# A minibinder for a DUF86 protein

A tyrosine stands on a loop at one end of this binding site, next to an arginine, while helices supply the rest of the surface. The target is a DUF86 domain-containing protein from a Calditrichota bacterium, and the binder is a 66-residue miniprotein with two helices. All structures and binding effects here are computed, not measured.

Target sequence: MSQRNEIYVVDILHAARLVQSFLLNVDRGAFDRDIMRQSAVIHQLMVIGEAAKHISQQFKDDHPEVPWKDMAGMRDILIHAYRRINLDEVWSAAKVHVPDLIRQIEPLMPSNQ

Starting binder: MTDRELDAAFLSSLRKLAKTMAEIFAKELEKAKDDPEERAEIIEEAEKAARQLDRFIRILERRLAQ

Predicted structure:
Amino acid sequence: MSQRNEIYVVDILHAARLVQSFLLNVDRGAFDRDIMRQSAVIHQLMVIGEAAKHISQQFKDDHPEVPWKDMAGMRDILIHAYRRINLDEVWSAAKVHVPDLIRQIEPLMPSNQ
Amino acid sequence: MTDRELDAAFLSSLRKLAKTMAEIFAKELEKAKDDPEERAEIIEEAEKAARQLDRFIRILERRLAQ
């Protein structure tokens, strides 16, 4: 089993935690008015999606509880909509999907054994 | 996380986004190399995005320099 999966798991979790930090005490209205915060959140969602695409299929099959498809979709937010950002999609990814993926991926974090 | 640590995380995120967007726009321009109207639209959007990100980056740099 390659340690590359562990690197990407760490990357996903770190980016996901940054999304939560960027949105701490931020409601949807404040988010809609804050283009800087939107941009930072979008970048971290892209990081999650890119890292998830590099994780091996065998690792994904071994951990079906993790929402791998939702993570893969996060990369596409910027690539497909860079002209028109869909804030509903960004907000949903950040507030609905990110907390869920954190809960599912935290047990997979590498540790000193 | 302190306010300074949060500002640094924002700055790092925006700098990396600026690099990623430049790469995306360069690829889009190559795809549109035979379409002058599409190229003009891509360039306009790239310049607008670059100006906006640069403004936010400079604001954060100023805050962190204090």

Each trial makes substitutions in the best binder so far, called the parent sequence, and is compared with it.

## Beside the tyrosine loop

Trial 1. What does E41→D/I42→L, in helix 2, do to binding?

Result: Nothing notable; predicted binding holds steady, and the parent sequence stays. The shorter aspartate loses the salt bridge that E41 makes to the target's R83, while leucine grazes that arginine just as isoleucine does. This bridge seems dispensable.

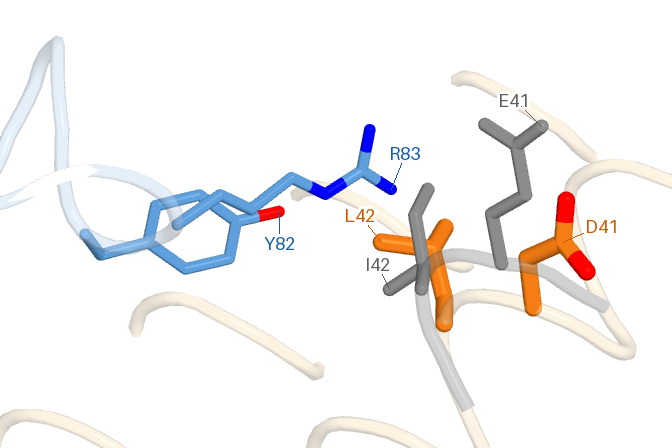
E41→D/I42→L near the target's Y82 and R83, with old side chains gray, new ones orange and target residues blue. Each close-up shows one of several predicted models, with close polar atoms joined by dashes; the discussion ignores those that don't recur across predictions.

Trial 2. Before M21→R goes on the order sheet, does it hurt binding?

Result: Yes, predicted binding suffers badly, and the substitution is dropped. M21, in helix 1, has no steady target contact, and arginine only brushes the target's L78 and Y82. A charge may be costly beside these largely nonpolar side chains.

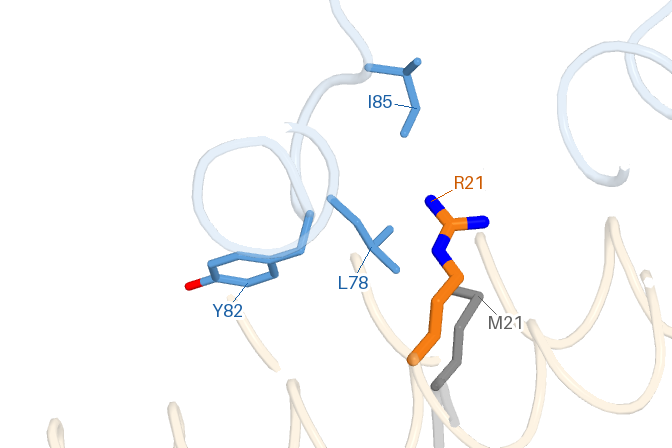
M21→R with the target's L78, Y82 and I85.

## Around the target's M36

Trial 3. True or false: with F10→N/F56→L, the binder no longer binds as well as the parent sequence.

Result: True, it is predicted to bind far less well. In the parent sequence, which stays, F10 in helix 1 lies against the target's F22, M36, R37 and A40, and F56 in helix 2 covers the target's I35 and M36. The variant cannot be placed reliably, perhaps because both broad nonpolar rings go at once.

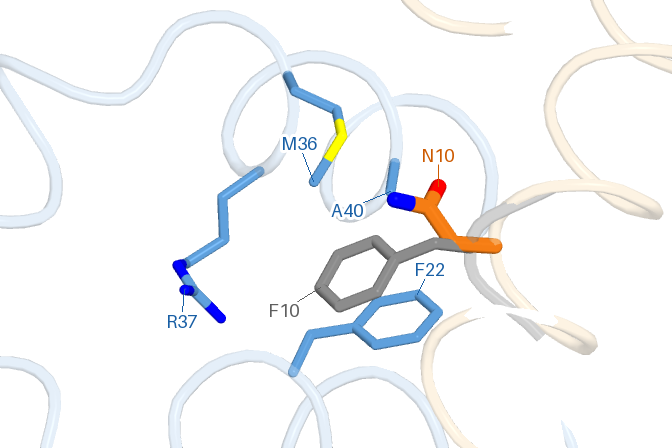
F10→N with the target's F22, M36, R37 and A40, the variant laid onto the earlier design's pose.

Trial 4. Does L14→I improve complementarity at the interface?

Result: Yes, predicted binding improves, and this becomes the parent sequence. Leucine at this helix 1 position contacts the target's M36, S39 and A40; isoleucine keeps the first two. The binder's S13 gains the target's H43, while F10 slips off the target's M36. Branching nearer the backbone may seat the helix better, though the contacts do not establish that.

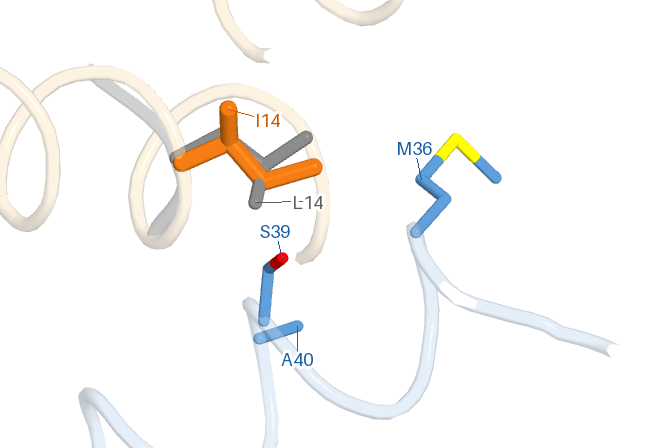
L14→I with the target's M36, S39 and A40.

Trial 5. Assuming the I42→M/L53→R variant were built, would it beat the parent sequence?

Result: Probably not; it is predicted to fall far short and is set aside. Both substitutions lie in helix 2. Methionine only skims the target's R83, while arginine replaces a leucine near the target's S39 and presses on the target's M36. The binder's F56 and L60 lose their contacts with the target's I35 and M36, respectively, suggesting that the charged side chain disturbs this greasy patch.

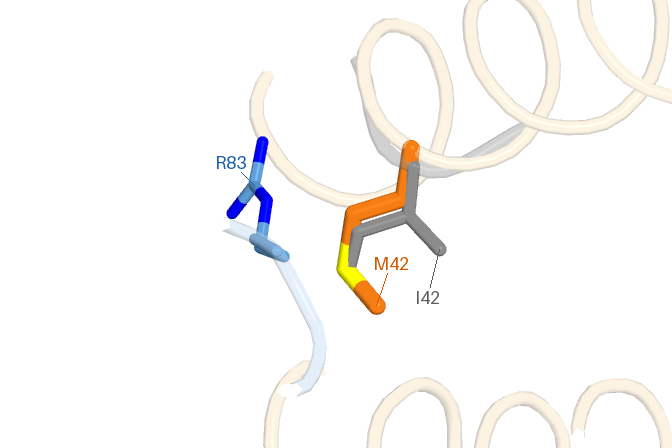
I42→M with the target's R83, the old binder laid onto the new pose.

## Along helix 1 and its neighbors

Trial 6. What does M21→R/I24→F do to binding?

Result: It weakens predicted binding, so the parent sequence stays. I24 spans the target's L78, I79 and Y82, whereas phenylalanine meets only the tyrosine. Arginine, replacing a methionine that grazes the target's L78, also leans on that tyrosine, and the binder's F25 and E28 lose it. Trial 2 makes arginine the likelier cause.

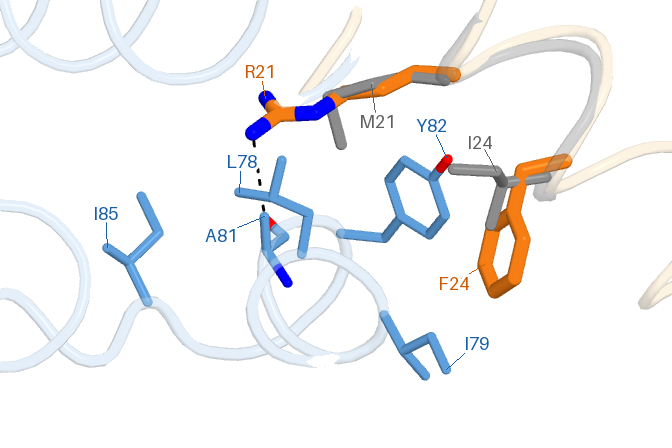
M21→R/I24→F with the target's L78, I79, A81, Y82 and I85.

Trial 7. Before ordering M21→R alone, now alongside I14, should we expect it to hurt binding?

Result: Yes, predicted binding drops sharply, and it is not kept. Arginine trades methionine's light touch on the target's L78 for a hydrogen bond to the backbone of the target's Y82. Farther along, the binder's L6 and S13 lose the target's S21 and F22, respectively, and the E41 salt bridge goes. One new bond apparently cannot offset a poorer overall fit.

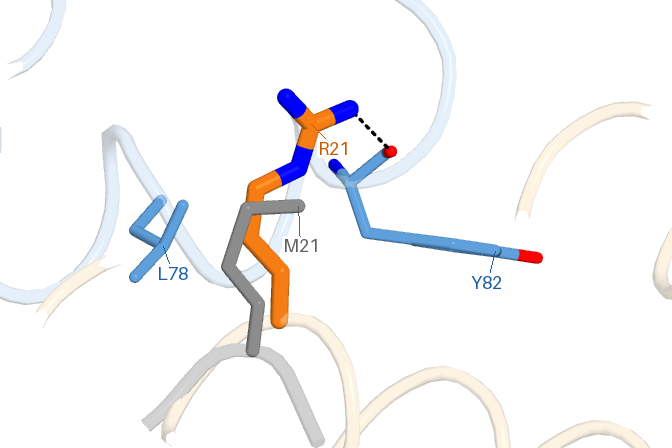
M21→R with the target's L78 and Y82.

Trial 8. True or false: L6→N/A9→F leaves the binder binding less well than the parent sequence.

Result: True, and the predicted loss is large, so neither is retained. Early in helix 1, L6 rests on the target's S21 and F22, and A9 also meets that phenylalanine. No dependable pose emerges for the variant. Asparagine may give too little nonpolar surface, or the new ring may find no room.

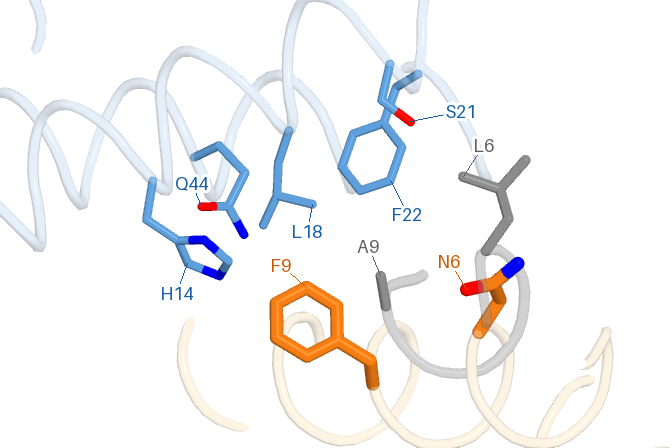
L6→N/A9→F with the target's H14, L18, S21, F22 and Q44.

Trial 9. Does I24→Y/F56→Y make the interface more complementary?

Result: No, predicted binding worsens, and the parent sequence stands. Y24 keeps the target's I79 but gives up the target's L78 and Y82. Y56, in helix 2, covers the target's I35 and M36 as phenylalanine does. Either added hydroxyl could be unwelcome against nonpolar surface.

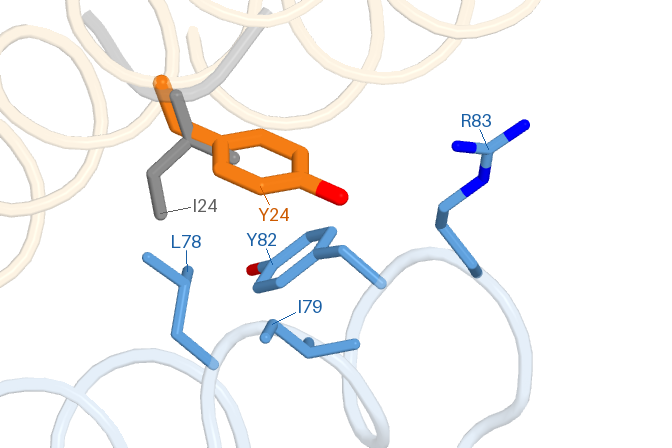
I24→Y with the target's L78, I79, Y82 and R83.

## The central histidine and its flanks

Trial 10. If K16→G/E45→D were built, would it outdo the parent sequence?

Result: Most likely, yes; predicted binding improves, and both substitutions carry forward. In helix 1, lysine lies against the target's H43, which glycine hardly touches, and the backbone of the binder's L17 gains a hydrogen bond to that histidine. In helix 2, aspartate turns a glancing contact with the target's R83 into packing and a salt bridge. Extra room, better charge pairing or both could explain the gain.

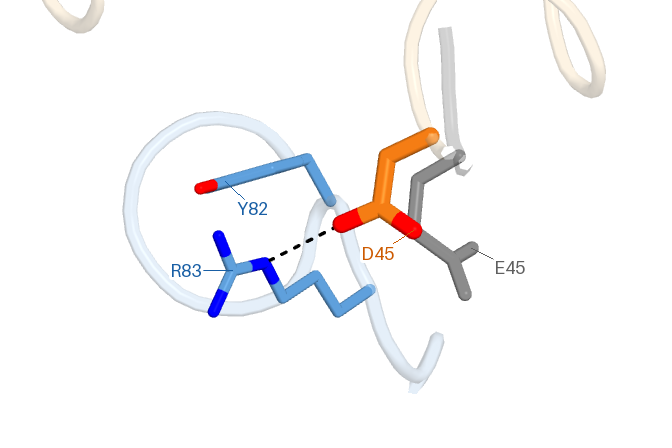
E45→D with the target's Y82 and R83.

Trial 11. What does A9→V/S13→H, in helix 1, do to binding?

Result: It greatly weakens predicted binding and is discarded. A9 and S13 both sit against the target's F22, and the serine also contacts the target's A40 and hydrogen-bonds to the target's Q44. With both enlarged, the binder's placement becomes uncertain, suggesting that this stretch has little spare room.

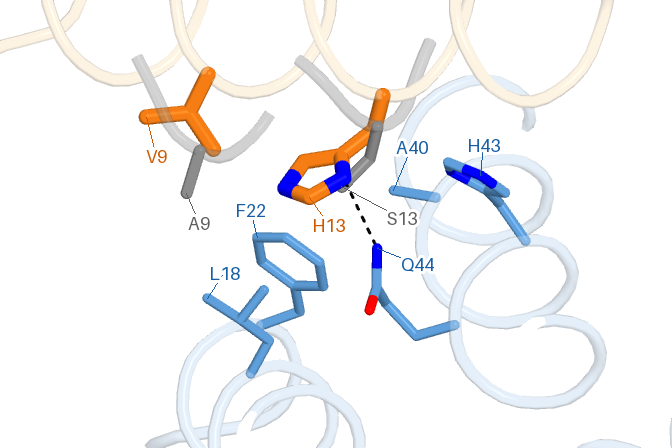
A9→V/S13→H with the target's L18, F22, A40, H43 and Q44.

Trial 12. Before L60→F is ordered, is it likely to hurt binding?

Result: Yes, predicted binding suffers, so leucine stays. Either side chain, late in helix 2, rests on the target's M36, and the binder's F10 even regains that methionine. The contacts leave the loss unexplained.

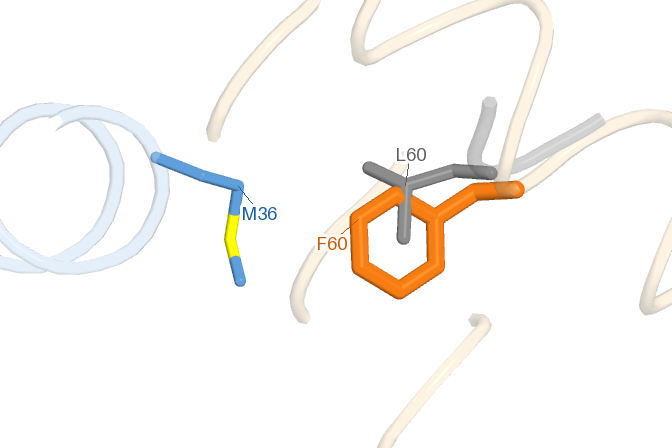
L60→F with the target's M36.

## From the tyrosine loop back along the site

Trial 13. True or false: with I24→F/A49→L, binding falls below that of the parent sequence.

Result: False; predicted binding is better, making this the new parent sequence. In helix 1, isoleucine now contacts only the target's L78, whereas phenylalanine spreads over the target's I79, H80 and Y82. The binder's M21 gains the target's I79, and D45 hydrogen-bonds to the target's Y82. Position 49, in helix 2, has no steady target contact before or after. The ring is a plausible contributor, but leucine could help by packing within the binder.

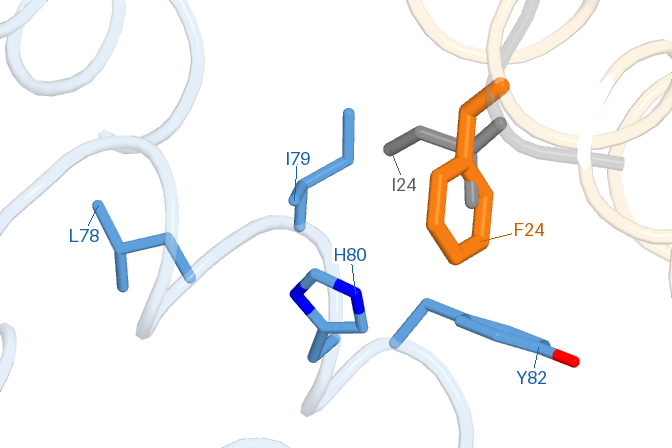
I24→F with the target's L78, I79, H80 and Y82.

Trial 14. Does I42→K improve the fit to the target?

Result: No, predicted binding is essentially unchanged, and isoleucine stays. It grazes the target's R83, while lysine grazes the target's Y82. This helix 2 position seems peripheral enough to tolerate a positive charge.

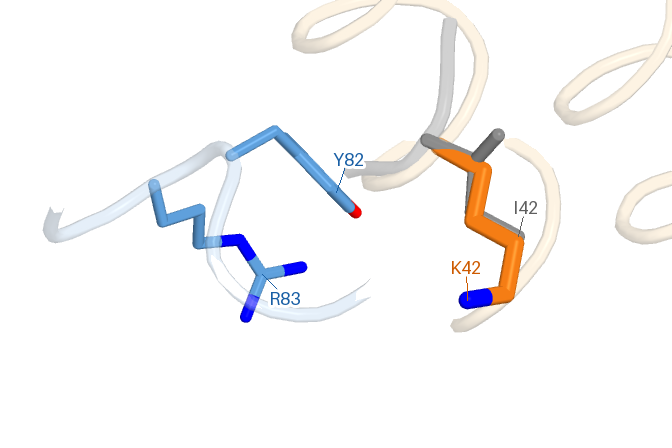
I42→K with the target's Y82 and R83.

Trial 15. Would a binder built with L17→V/F24→A beat the parent sequence?

Result: Probably not; it is predicted to fall short and is dropped. Valine keeps the target's S39 and H43 and picks up the target's Y82, but loses the target's M46 and the backbone hydrogen bond to the histidine. Alanine exchanges the ring's broad contact for the target's A81 alone. Shrinking both helix 1 side chains probably leaves the interface underfilled.

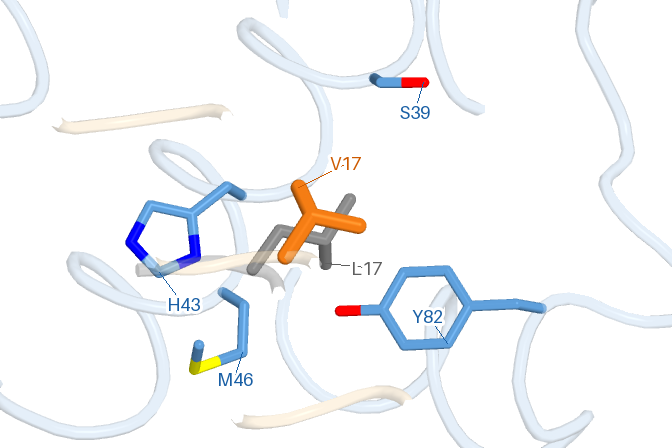
L17→V with the target's S39, H43, M46 and Y82.

Trial 16. What does F10→Q/G16→E, in helix 1, do to binding?

Result: It weakens predicted binding severely, so the parent sequence stays. Glutamine keeps the target's F22 and A40 but loses the target's R37. Glutamate fills the space beside the target's H43, and the backbone hydrogen bond from the binder's L17 disappears. Both lost aromatic surface and crowding are plausible causes.

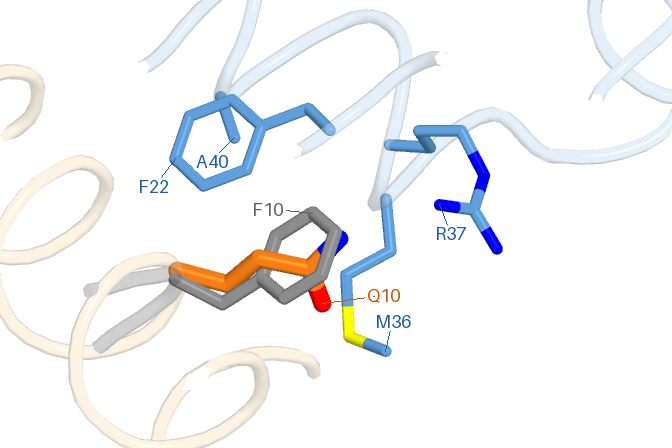
F10→Q with the target's F22, M36, R37 and A40.

Trial 17. Before S13→D/T20→D joins the order, does it hurt binding?

Result: Yes, the predicted damage is large, and neither is kept. D13 preserves serine's contacts and adds hydrogen bonds to the target's H43. D20, replacing a lightly engaged threonine, bonds to the same histidine. Yet the binder's L17 loses its backbone bond, and M21 and F24 lose the target's I79 and H80, respectively. Partly burying two carboxylates along helix 1 may cost more than the new bonds repay.

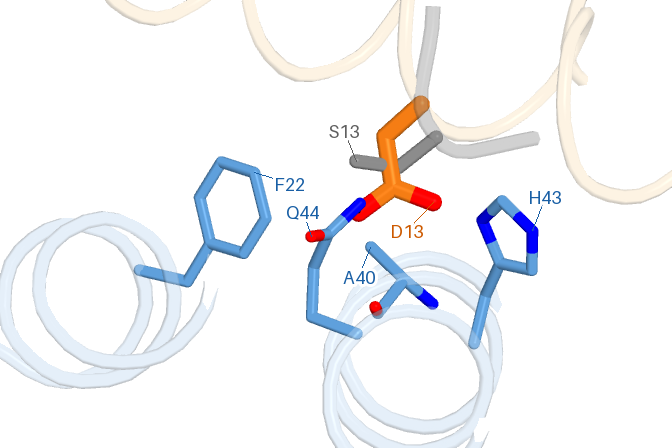
S13→D with the target's F22, A40, H43 and Q44.

Trial 18. True or false: I14→F/I42→E binds less well than the parent sequence.

Result: True, far less well by prediction, and it is set aside. Phenylalanine meets the target's M36, S39 and A40, as isoleucine does here, and glutamate turns a graze of the target's R83 into a salt bridge. However, the binder's L6, S13 and D45 each lose a contact. The bulky ring may shift helix 1, though glutamate is not tested alone.

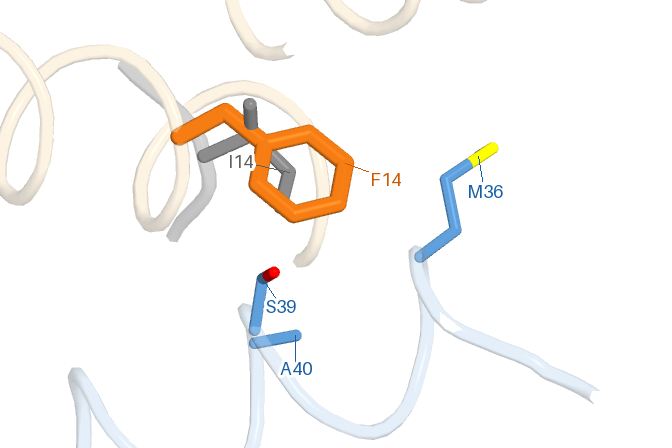
I14→F with the target's M36, S39 and A40.

Trial 19. Does F25→N/E38→T improve complementarity?

Result: No, predicted binding stays level, and the parent sequence is retained. In helix 1, asparagine gives up the ring's contact with the target's Y82; in helix 2, threonine loses a faint touch on the target's R83. The binder's F24 and D45 also leave the tyrosine, but L17 and L49 take it up, perhaps compensating.

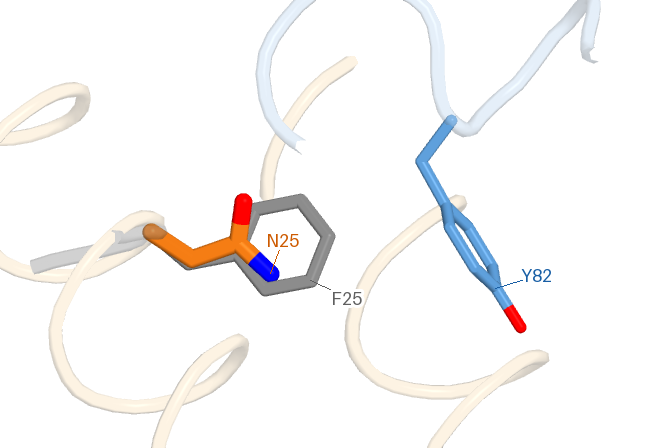
F25→N with the target's Y82.

## The whole interface

The best design comes from trial 13 and carries L14→I/K16→G/I24→F/E45→D/A49→L. It is predicted to bind far better than the starting binder, with a confidently modelled interface.

Final binder: MTDRELDAAFLSSIRGLAKTMAEFFAKELEKAKDDPEERAEIIEDAEKLARQLDRFIRILERRLAQ

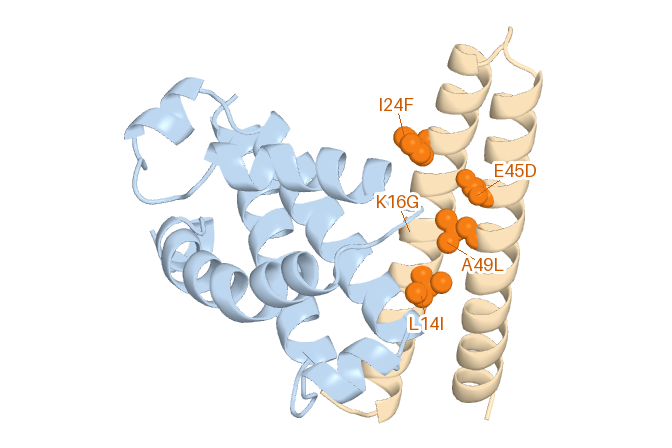
The final complex, with the target pale blue, the binder pale orange and side chains that differ from the start as orange spheres.

The predictions favor nonpolar cover for the target's F22 and its I35–M36 patch, supplied by the binder's L6, F10, I14, F56 and L60, with small residues at 9 and 13 and serine bonding to the target's Q44. At the target's H43, they favor G16 beside L17, whose backbone forms a hydrogen bond. Around the target's I79 to R83, they favor M21, F24 and the acidic D45, with L49 in support. Several of these preferences rest on paired substitutions. Positions 25, 38 and 41 seem more forgiving, as does 42 with leucine or lysine.

The predictions argue against arginine at 21 and phenylalanine at 60. Less directly, they warn against polar residues at 6 and 10, bulk at 9, 13 and 14, and charges at 13, 20 and 53, even where a new hydrogen bond appears.